# Fitting an antibody to an exposed hydrophobic patch

How do you cover a greasy patch of protein when it has charges along its rim? On this site, leucine and phenylalanine side chains sit beside aspartates, an arginine and lysines. A binder has to shelter the first group from water while accommodating the second.

Our target is a polymerase nucleotidyl transferase domain-containing protein from Desulfoferula mesophilus, possibly just one domain of it.

Target sequence: MLESHQVVRASVFGSLARGEESPESDVDLLVDFGPNRKSLFDLQDLQDDLERVLARKVDLVLFNSIKPRLKPKILAEQIPVL

Our binder is an antibody Fv, with heavy (HC) and light (LC) variable domains.

Starting design: VH: QVQLLESGAELARPGASVKLSCKASGYTFADYVIQWVRQRPGQGLEWIGAIRIRDGDTRYSQKFKGKATLTADTSSSTASMQLSSLASEDSAVYYCAREDFVLDYWGQGTSVTVSS VL: DIQMTQSPSSLSASLGGKVTITCKANQDVAKLLAWYQHKPGKGPRLLIYYGFKLRSGISSRFSGSGSGRDYSFSISNLEPEDAATYYCLQNKNAKGTFGGGTKLEIK

Structure prediction before any mutation:
């Protein structure tokens, strides 16, 4: 799924990464398209496809949208999946 | 240099339609999205809709469904917006903008005036 | 459609001062939020994206912060050319909603 959308890096973070998940918990994913030319439509297509497969709400965040001073905390708790 | 050149001012009567164009240059047109925005006199910016140039997929603000229709022609590097059933409240300046997660380049705006 | 509430609607400030503008969404926009400067007769100009990131070539006097539903934008060391209307735009779900705008006057 992620590779068919040309995602080059992905990680789970937030409550799922901390082991606090429930069946109804949102899935928080950090994603990076790398050098692949993408847009907001492509991000939405990925989110829609992931929500269909996982049967759960998926929150996508771009790696480049994380403020540098917060990156150490988020990266320390993330779980790579790609 | 990236440039979006919008079509010239339009004067129309109520109930008519107009088609605005946004010609892109300086980049690979098919790789991006074009978003459309308007500003009515004395009011703020309003988001109208977006079109992914590669496949023609579109999104619209609920307010503009049935009012605006977005199309694109990759052979001429031109995005277009048709406004239908024009009313006085559609008098505004209309902008196109290029998007690859952010709207980084904008056209100069097209003035549309609807008068009886 | 996601709603955006921008505050204040207008501001008056002195040269060399600092102003702060806020935008609040009625749902999480996942940092897909940008700040624009708009002057009459010109197209809008992108200043800040992803809620915080300064566009290349834009003065570091402009800054942004926030996440989720709450975002802030600031201009420090105000200059005369900063007189403009400022807007936030959220782009969640491949759509968009502008805040109502903030007209900044320099006195």
């Amino acid at each position: 799924m992620l590779e068919s959308h040309q995602v080059v890096r992905a990680s789970v973070f937030g409550s799922l990464a901390r082991g606090e998940e429930s069946p109804e918990s949102d899935v928080d994913l950090l994603v990076d398209f790398g050098p692949n030319r993408k847009s907001l439509f492509d991000l939405q297509d990925l989110q829609d496809d992931l929500e269909r497969v996982l049967a759960r709400k998926v929150d996508l965040v771009l790696f480049n949208s994380i403020k540098p001073r917060l990156k150490p905390k988020i990266l320390a708790e993330q779980i790579p999946v790609l | 240099q990236v440039q979006l050149l919008e079509s010239g001012a339009e004067l129309a009567r109520p109930g008519a339609s107009v088609k605005l164009s946004c010609k892109a240059s300086g980049y690979t047109f098919a790789d991006y999205v074009i978003q459309w925005v308007r500003q009515r006199p004395g009011q703020g910016l309003e988001w109208i809709g977006a079109i992914r140039i590669r496949d023609g997929d579109t999104r619209y603000s609920q307010k503009f469904k049935g009012k605006a229709t977005l199309t694109a022609d990759t052979s001429s590097s031109t995005a277009s917006m048709q406004l239908s059933s024009l009313a006085s409240e559609d008098s505004a300046v209309y902008y196109c903008a290029r998007e690859d997660f952010v709207l980084d380049y904008w056209g100069q705006g097209t003035s549309v005036t609807v008068s009886s | 459609d996601i709603q955006m509430t921008q505050s204040p609607s207008s501001l008056s400030a002195s040269l060399g001062g600092k102003v702060t503008i806020t935008c609040k969404a009625n749902q999480d926009v996942a940092k897909l939020l940008a700040w624009y400067q708009h002057k009459p007769g010109k197209g809008p100009r992108l200043l800040i994206y992803y809620g915080f990131k300064l566009r290349s070539g834009i003065s570091s006097r402009f800054s942004g912060s926030g996440s989720g539903r709450d975002y802030s934008f600031s201009i420090s060391n105000l200059e005369p050319e900063d007189a403009a209307t400022y807007y936030c735009l959220q782009n969640k779900n491949a759509k968009g909603t502008f805040g109502g705008g903030t007209k900044l006057e320099i006195k």

Numbering runs sequentially along each chain rather than by an antibody scheme. Binder residues carry HC or LC, and all others belong to the target. The structures and binding effects ahead may be plausible, but they are computed, not measured.

At the start, both chains meet Leu40 and Phe41 on a target helix. HC Arg52 forms salt bridges with Asp42 and Asp45, while the LC CDR2 loop lies along Ser65 through Pro68. Each round modifies the best design so far, and we keep its changes only if it does better.

## Round 1: HC Glu99→Ser and LC Asn91→Leu

Both residues belong to CDR3 loops and touch Leu40, and HC Glu99 also hydrogen-bonds to its backbone. Predicted affinity holds about level, so we stay with the starting design.

HC Ser99 has no steady contact, while LC Leu91 still meets Leu40. A new backbone-to-backbone hydrogen bond from HC Asp100 to Leu40 may make up the loss.

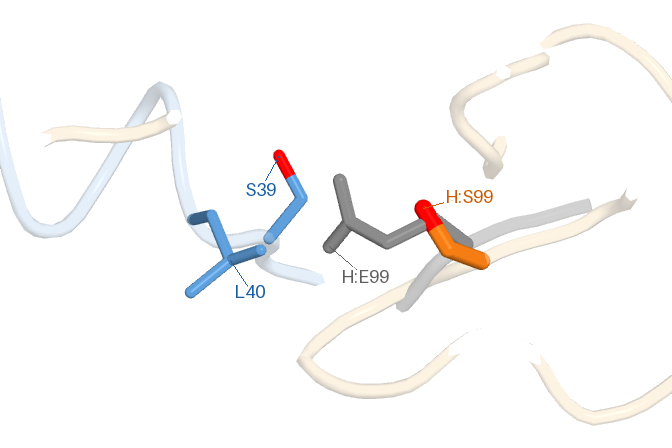
HC Glu99→Ser beside Ser39 and Leu40, with the old side chain gray, the new one orange and the target blue. Each close-up shows one of several predicted models, with close polar atoms joined by dashes; some don't hold up in repeat predictions, and the text doesn't count them.

## Round 2: HC Asp100→Gln and HC Phe101→Met

In CDR3, HC Asp100 only brushes Lys38 and Ser39. HC Phe101 nestles among those two, Phe33, Leu40, Leu43 and Leu62. The predicted effect is positive, and we carry both changes forward.

HC Gln100 hydrogen-bonds to Arg37, which HC Asp31 and HC Tyr32 no longer rest against. HC Met101 keeps the old contacts except Phe33, and LC Lys31 gains a hydrogen bond to the Ser65 backbone. Glutamine's reach and methionine's flexibility could each help, but we cannot divide the credit.

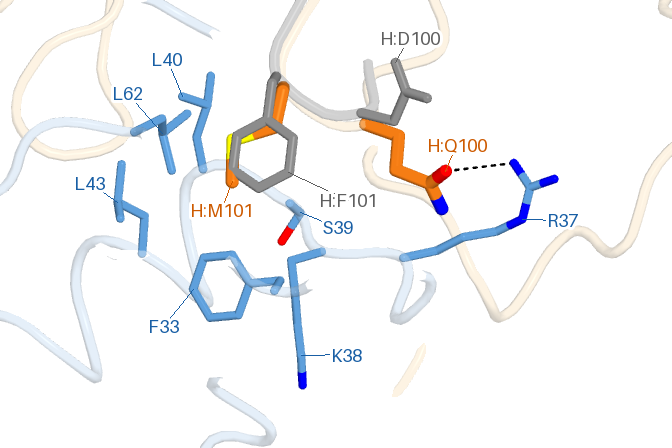
HC Asp100→Gln and HC Phe101→Met with Phe33, Arg37 through Leu40, Leu43 and Leu62.

## Round 3: HC Ile51→Gly and HC Leu103→Pro

HC Ile51, in CDR2, grazes Phe41, and HC Leu103, in CDR3, has no lasting target contact. The modelled interaction is essentially unchanged.

So are the contacts, probably because neither side chain does much at the interface.

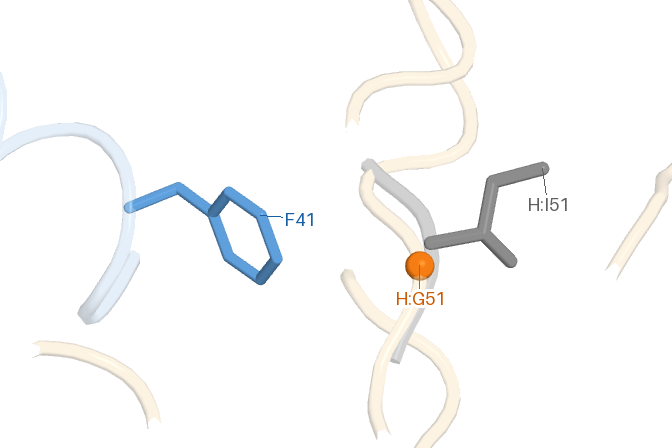
HC Ile51→Gly near Phe41.

## Round 4: HC Glu99→Phe and LC Tyr50→Thr

HC Glu99 lies against Ser39 and Leu40, bonding to the latter's backbone. LC Tyr50 covers Leu62, Asn64 and Ser65. Predicted affinity decreases sharply.

The complex cannot be placed reliably, so we have no new contacts to read. A bulky ring may crowd the Leu40 backbone, or threonine may be too small to replace tyrosine.

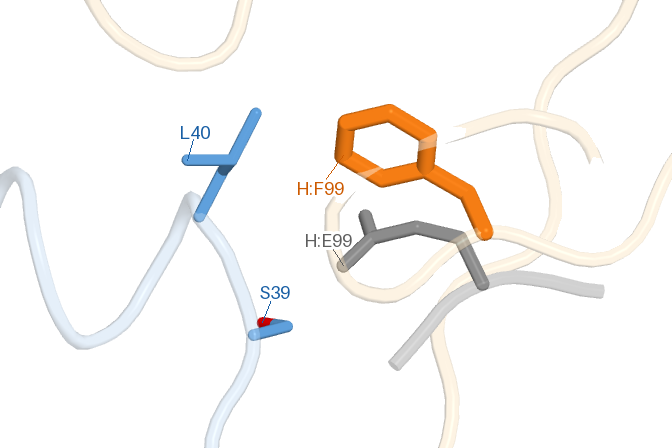
HC Glu99→Phe with Ser39 and Leu40.

## Round 5: HC Ile51→Gly and LC Asn93→Gly

HC Ile51 skims Phe41, and LC Asn93, in CDR3, skims Gln44. The predicted effect is neutral.

Both glycines remain marginal contacts, which suggests there was little to lose.

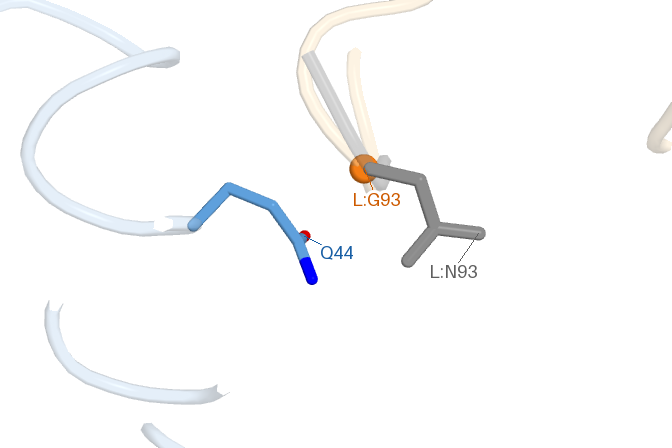
LC Asn93→Gly near Gln44.

## Round 6: HC Arg59→Phe and HC Glu99→Gln

HC Arg59, in CDR2, leans on Phe41, while HC Glu99 holds the Leu40 backbone. The modelled interaction gets much weaker.

No dependable binding arrangement emerges to show why. Glutamine can still hydrogen-bond, and serine was tolerated here in round 1, so I suspect the loss of arginine, without being able to isolate it.

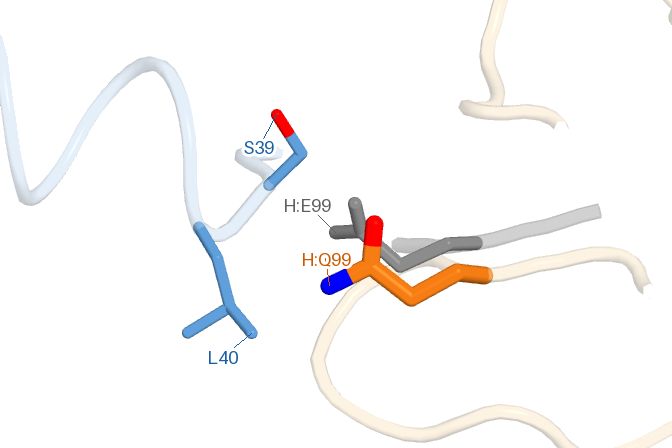
HC Glu99→Gln with Ser39 and Leu40.

## Round 7: HC Arg59→Met and LC Asn91→Trp

HC Arg59 flanks Phe41, and LC Asn91 sits against Leu40. Here the predicted effect is strongly negative.

HC Met59 touches Phe41 and Gln44, and LC Trp91 touches Leu40. But LC Leu32 loses Leu40, LC Ala94 loses Phe41, and the hydrogen bond from HC Gln100 to Arg37 disappears. Tryptophan may wedge its neighbors away, although replacing HC Arg59 has again accompanied a large drop.

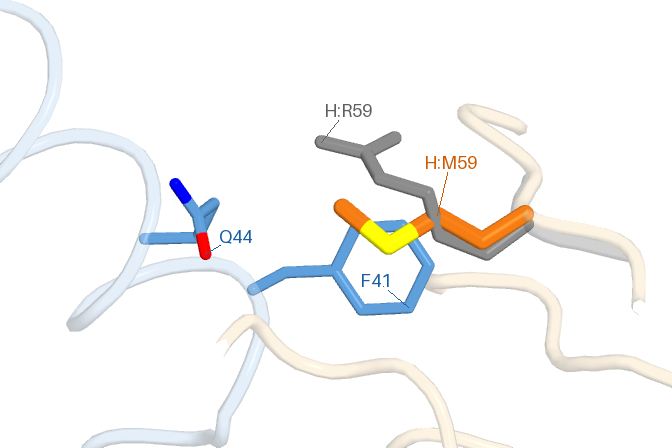
HC Arg59→Met with Phe41 and Gln44.

## Round 8: HC Asp57→Asn and LC Lys31→Ala

HC Asp57, in CDR2, touches Phe41 but lies near the like-charged Asp45. LC Lys31, in CDR1, hydrogen-bonds to the Ser65 backbone. Predicted affinity hardly moves.

HC Asn57 keeps Phe41 without the repulsion, while LC Ala31 scarcely reaches Ser65. A gain and a loss may cancel, or both may be small.

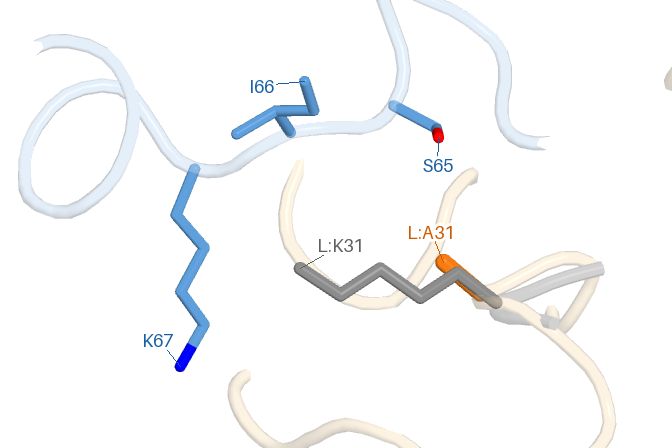
LC Lys31→Ala beside Ser65, Ile66 and Lys67.

## Round 9: HC Tyr32→Asp and LC Ala94→Ser

HC Tyr32, in CDR1, makes glancing contact with Arg37. LC Ala94, in CDR3, fits against Leu40 and Phe41. The modelled interaction gets weaker.

Yet HC Asp32 forms a salt bridge with Arg37, and LC Ser94 bonds to the Leu40 backbone. Why the decline? Polar groups must give up water to pair, and HC Met101 also loses Leu43. The new bonds may not repay those costs.

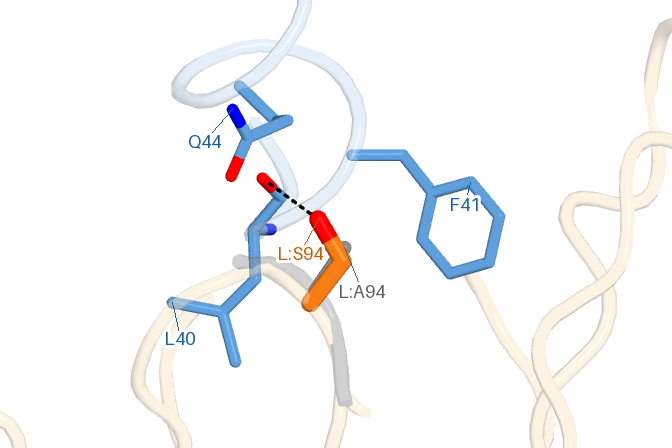
LC Ala94→Ser with Leu40, Phe41 and Gln44.

## Round 10: HC Tyr32→Lys and HC Gln100→Asp

HC Tyr32 brushes Arg37, and HC Gln100 hydrogen-bonds to it. Predicted affinity decreases.

HC Lys32 puts a positive charge near Arg37, and the restored HC Asp100 forfeits the hydrogen bond. HC Met101 again loses Leu43. Since that happens with either charge at HC position 32, the tyrosine may help support the CDR3 loop.

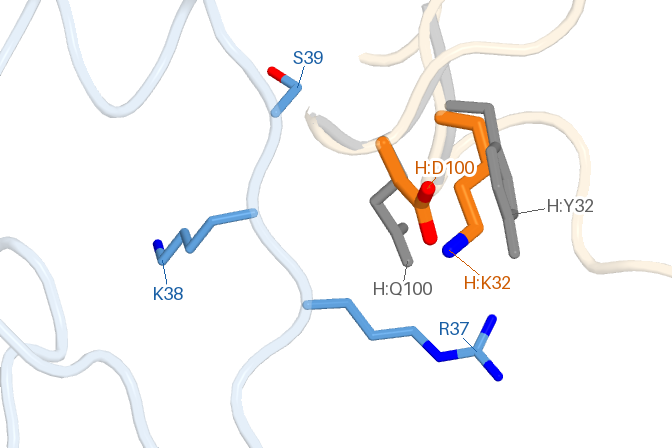
HC Tyr32→Lys and HC Gln100→Asp with Arg37, Lys38 and Ser39.

## Round 11: LC Leu32→Phe and LC Phe52→Trp

LC Leu32, in CDR1, contacts Leu40 and Leu43. LC Phe52 stretches along Ser65, Ile66, Lys67 and Pro68. We see no clear shift in predicted affinity.

Both replacements keep those contacts, and tryptophan adds a hydrogen bond to the Ser65 backbone. However, LC Lys31 lets go of Ser65 and HC Gln100 loses its bond to Arg37, perhaps evening things out.

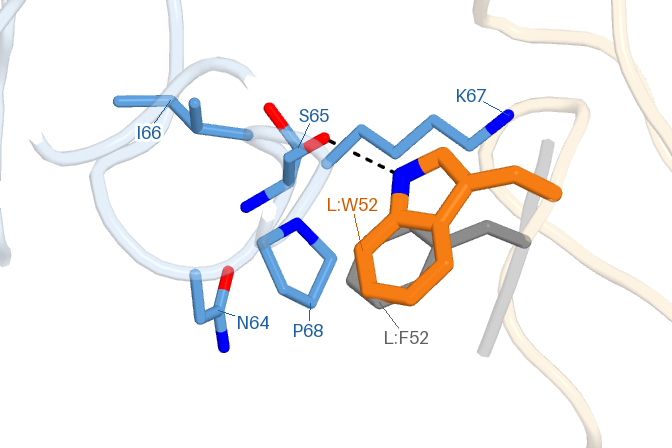
LC Phe52→Trp along Asn64 through Pro68.

## Round 12: HC Val33→Ile and LC Leu32→Gln

HC Val33, in CDR1, rests on Phe41, and LC Leu32 on Leu40 and Leu43. The modelled interaction becomes far weaker.

HC Ile33 keeps Phe41 and adds Ser39, but LC Gln32 hardly meets either leucine. The hydrogen bonds from HC Gln100 and LC Lys31 also go. Since phenylalanine was tolerated at LC position 32, lost hydrophobic cover is a likely cause, though crowding by isoleucine remains possible.

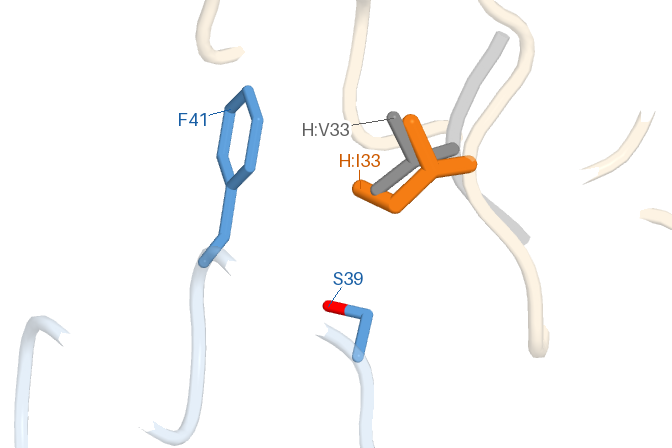
HC Val33→Ile with Ser39 and Phe41.

## Round 13: LC Lys31→Ala and LC Phe52→Trp

LC Lys31 bonds to the Ser65 backbone, and LC Phe52 lies along Ser65 through Pro68. Predicted affinity increases, making this pair part of the best design so far.

LC Trp52 takes over the backbone bond and covers Ile66, Lys67 and Pro68, while LC Ala31 largely withdraws. Each change appeared earlier in a neutral pair. Perhaps lysine and tryptophan compete for Ser65, and alanine frees the space.

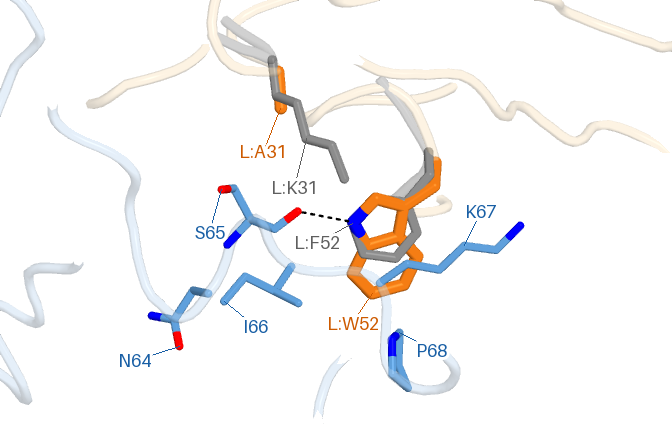
LC Lys31→Ala and LC Phe52→Trp along Asn64 through Pro68.

## Round 14: HC Val33→Gly and LC Asn93→Gln

HC Val33 touches Phe41, and LC Asn93 just reaches Gln44. The predicted effect is negative.

LC Gln93 now rests against Gln44, but HC Gly33 has no consistent target contact. Uncovering part of the Phe41 ring probably costs more than a polar contact at the rim returns.

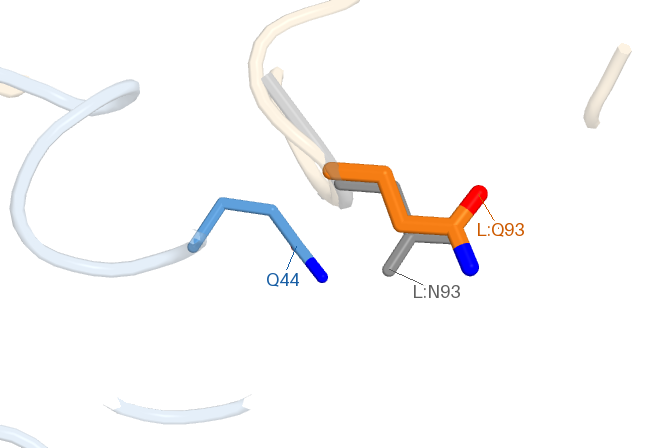
LC Asn93→Gln beside Gln44.

## Round 15: HC Asp57→Ser and LC Ala30→His

HC Asp57 sits against Phe41 and near Asp45, while LC Ala30, in CDR1, grazes Leu60. The modelled interaction stays about as strong.

HC Ser57 keeps Phe41 and removes the like-charge pairing, and LC His30 reaches Asp59 and Val61. With asparagine also giving no gain in round 8, that repulsion seems minor.

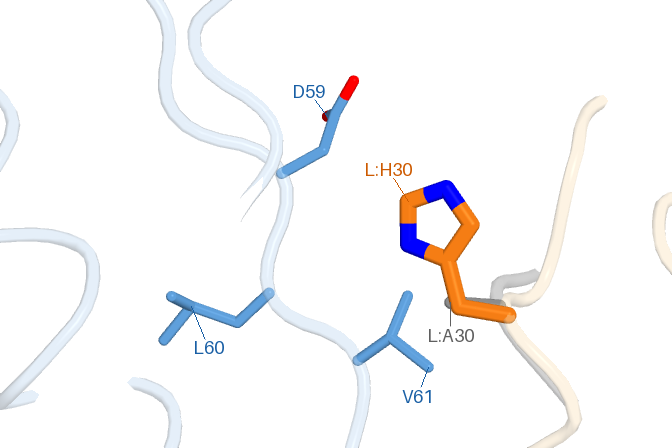
LC Ala30→His with Asp59, Leu60 and Val61.

## Round 16: LC Ala30→His and LC Asn93→Gly

LC Ala30 and LC Asn93 only skirt Leu60 and Gln44, respectively. The predicted effect is negligible.

Histidine again meets Asp59 and Val61, and glycine stays marginal. These outlying contacts appear to add little.

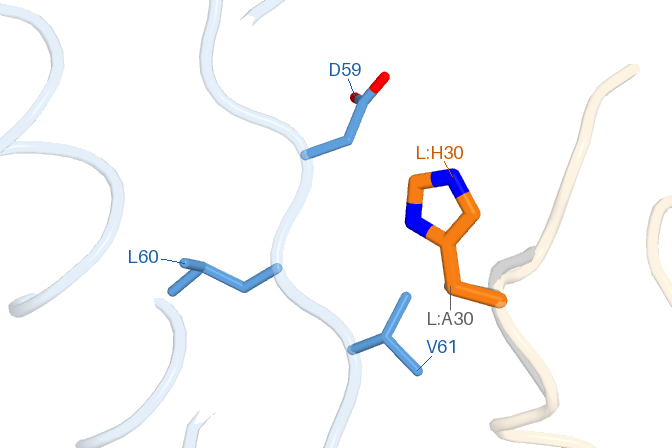
LC Ala30→His beside Asp59, Leu60 and Val61.

## The resulting design

The best design overall comes from round 13 and carries HC Asp100→Gln, HC Phe101→Met, LC Lys31→Ala and LC Phe52→Trp. Its predicted affinity exceeds that of the start, with moderate confidence in the modelled interface.

Final design: VH: QVQLLESGAELARPGASVKLSCKASGYTFADYVIQWVRQRPGQGLEWIGAIRIRDGDTRYSQKFKGKATLTADTSSSTASMQLSSLASEDSAVYYCAREQMVLDYWGQGTSVTVSS VL: DIQMTQSPSSLSASLGGKVTITCKANQDVAALLAWYQHKPGKGPRLLIYYGWKLRSGISSRFSGSGSGRDYSFSISNLEPEDAATYYCLQNKNAKGTFGGGTKLEIK

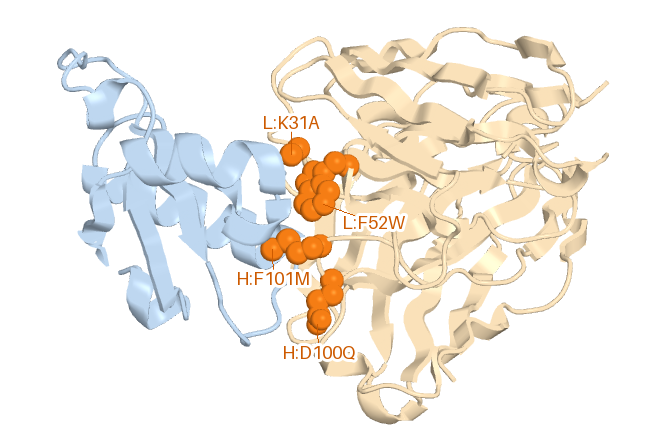
The whole final complex, with the target pale blue, the binder pale orange and the changed side chains as orange spheres.

## What this target wants

Because changes came in pairs, these preferences are inferences. The predictions favor close nonpolar cover for Leu40, Phe41 and Leu43: valine at HC 33, flexible methionine at HC 101, a hydrophobe at LC 32 and alanine at LC 94. Around that core, they favor glutamine at HC 100 for Arg37, and tryptophan at LC 52, paired with alanine at LC 31, for the Ser65 backbone.

They also support keeping HC Tyr32, HC Arg59, HC Glu99 and LC Tyr50. The salt bridges from HC Arg52 persist but are untested.

What they disfavor is bulky rings at HC 99 or LC 91, either charge at HC 32, and stripping hydrophobic cover from the core. Extra contacts at the outer rim bring no predicted gain.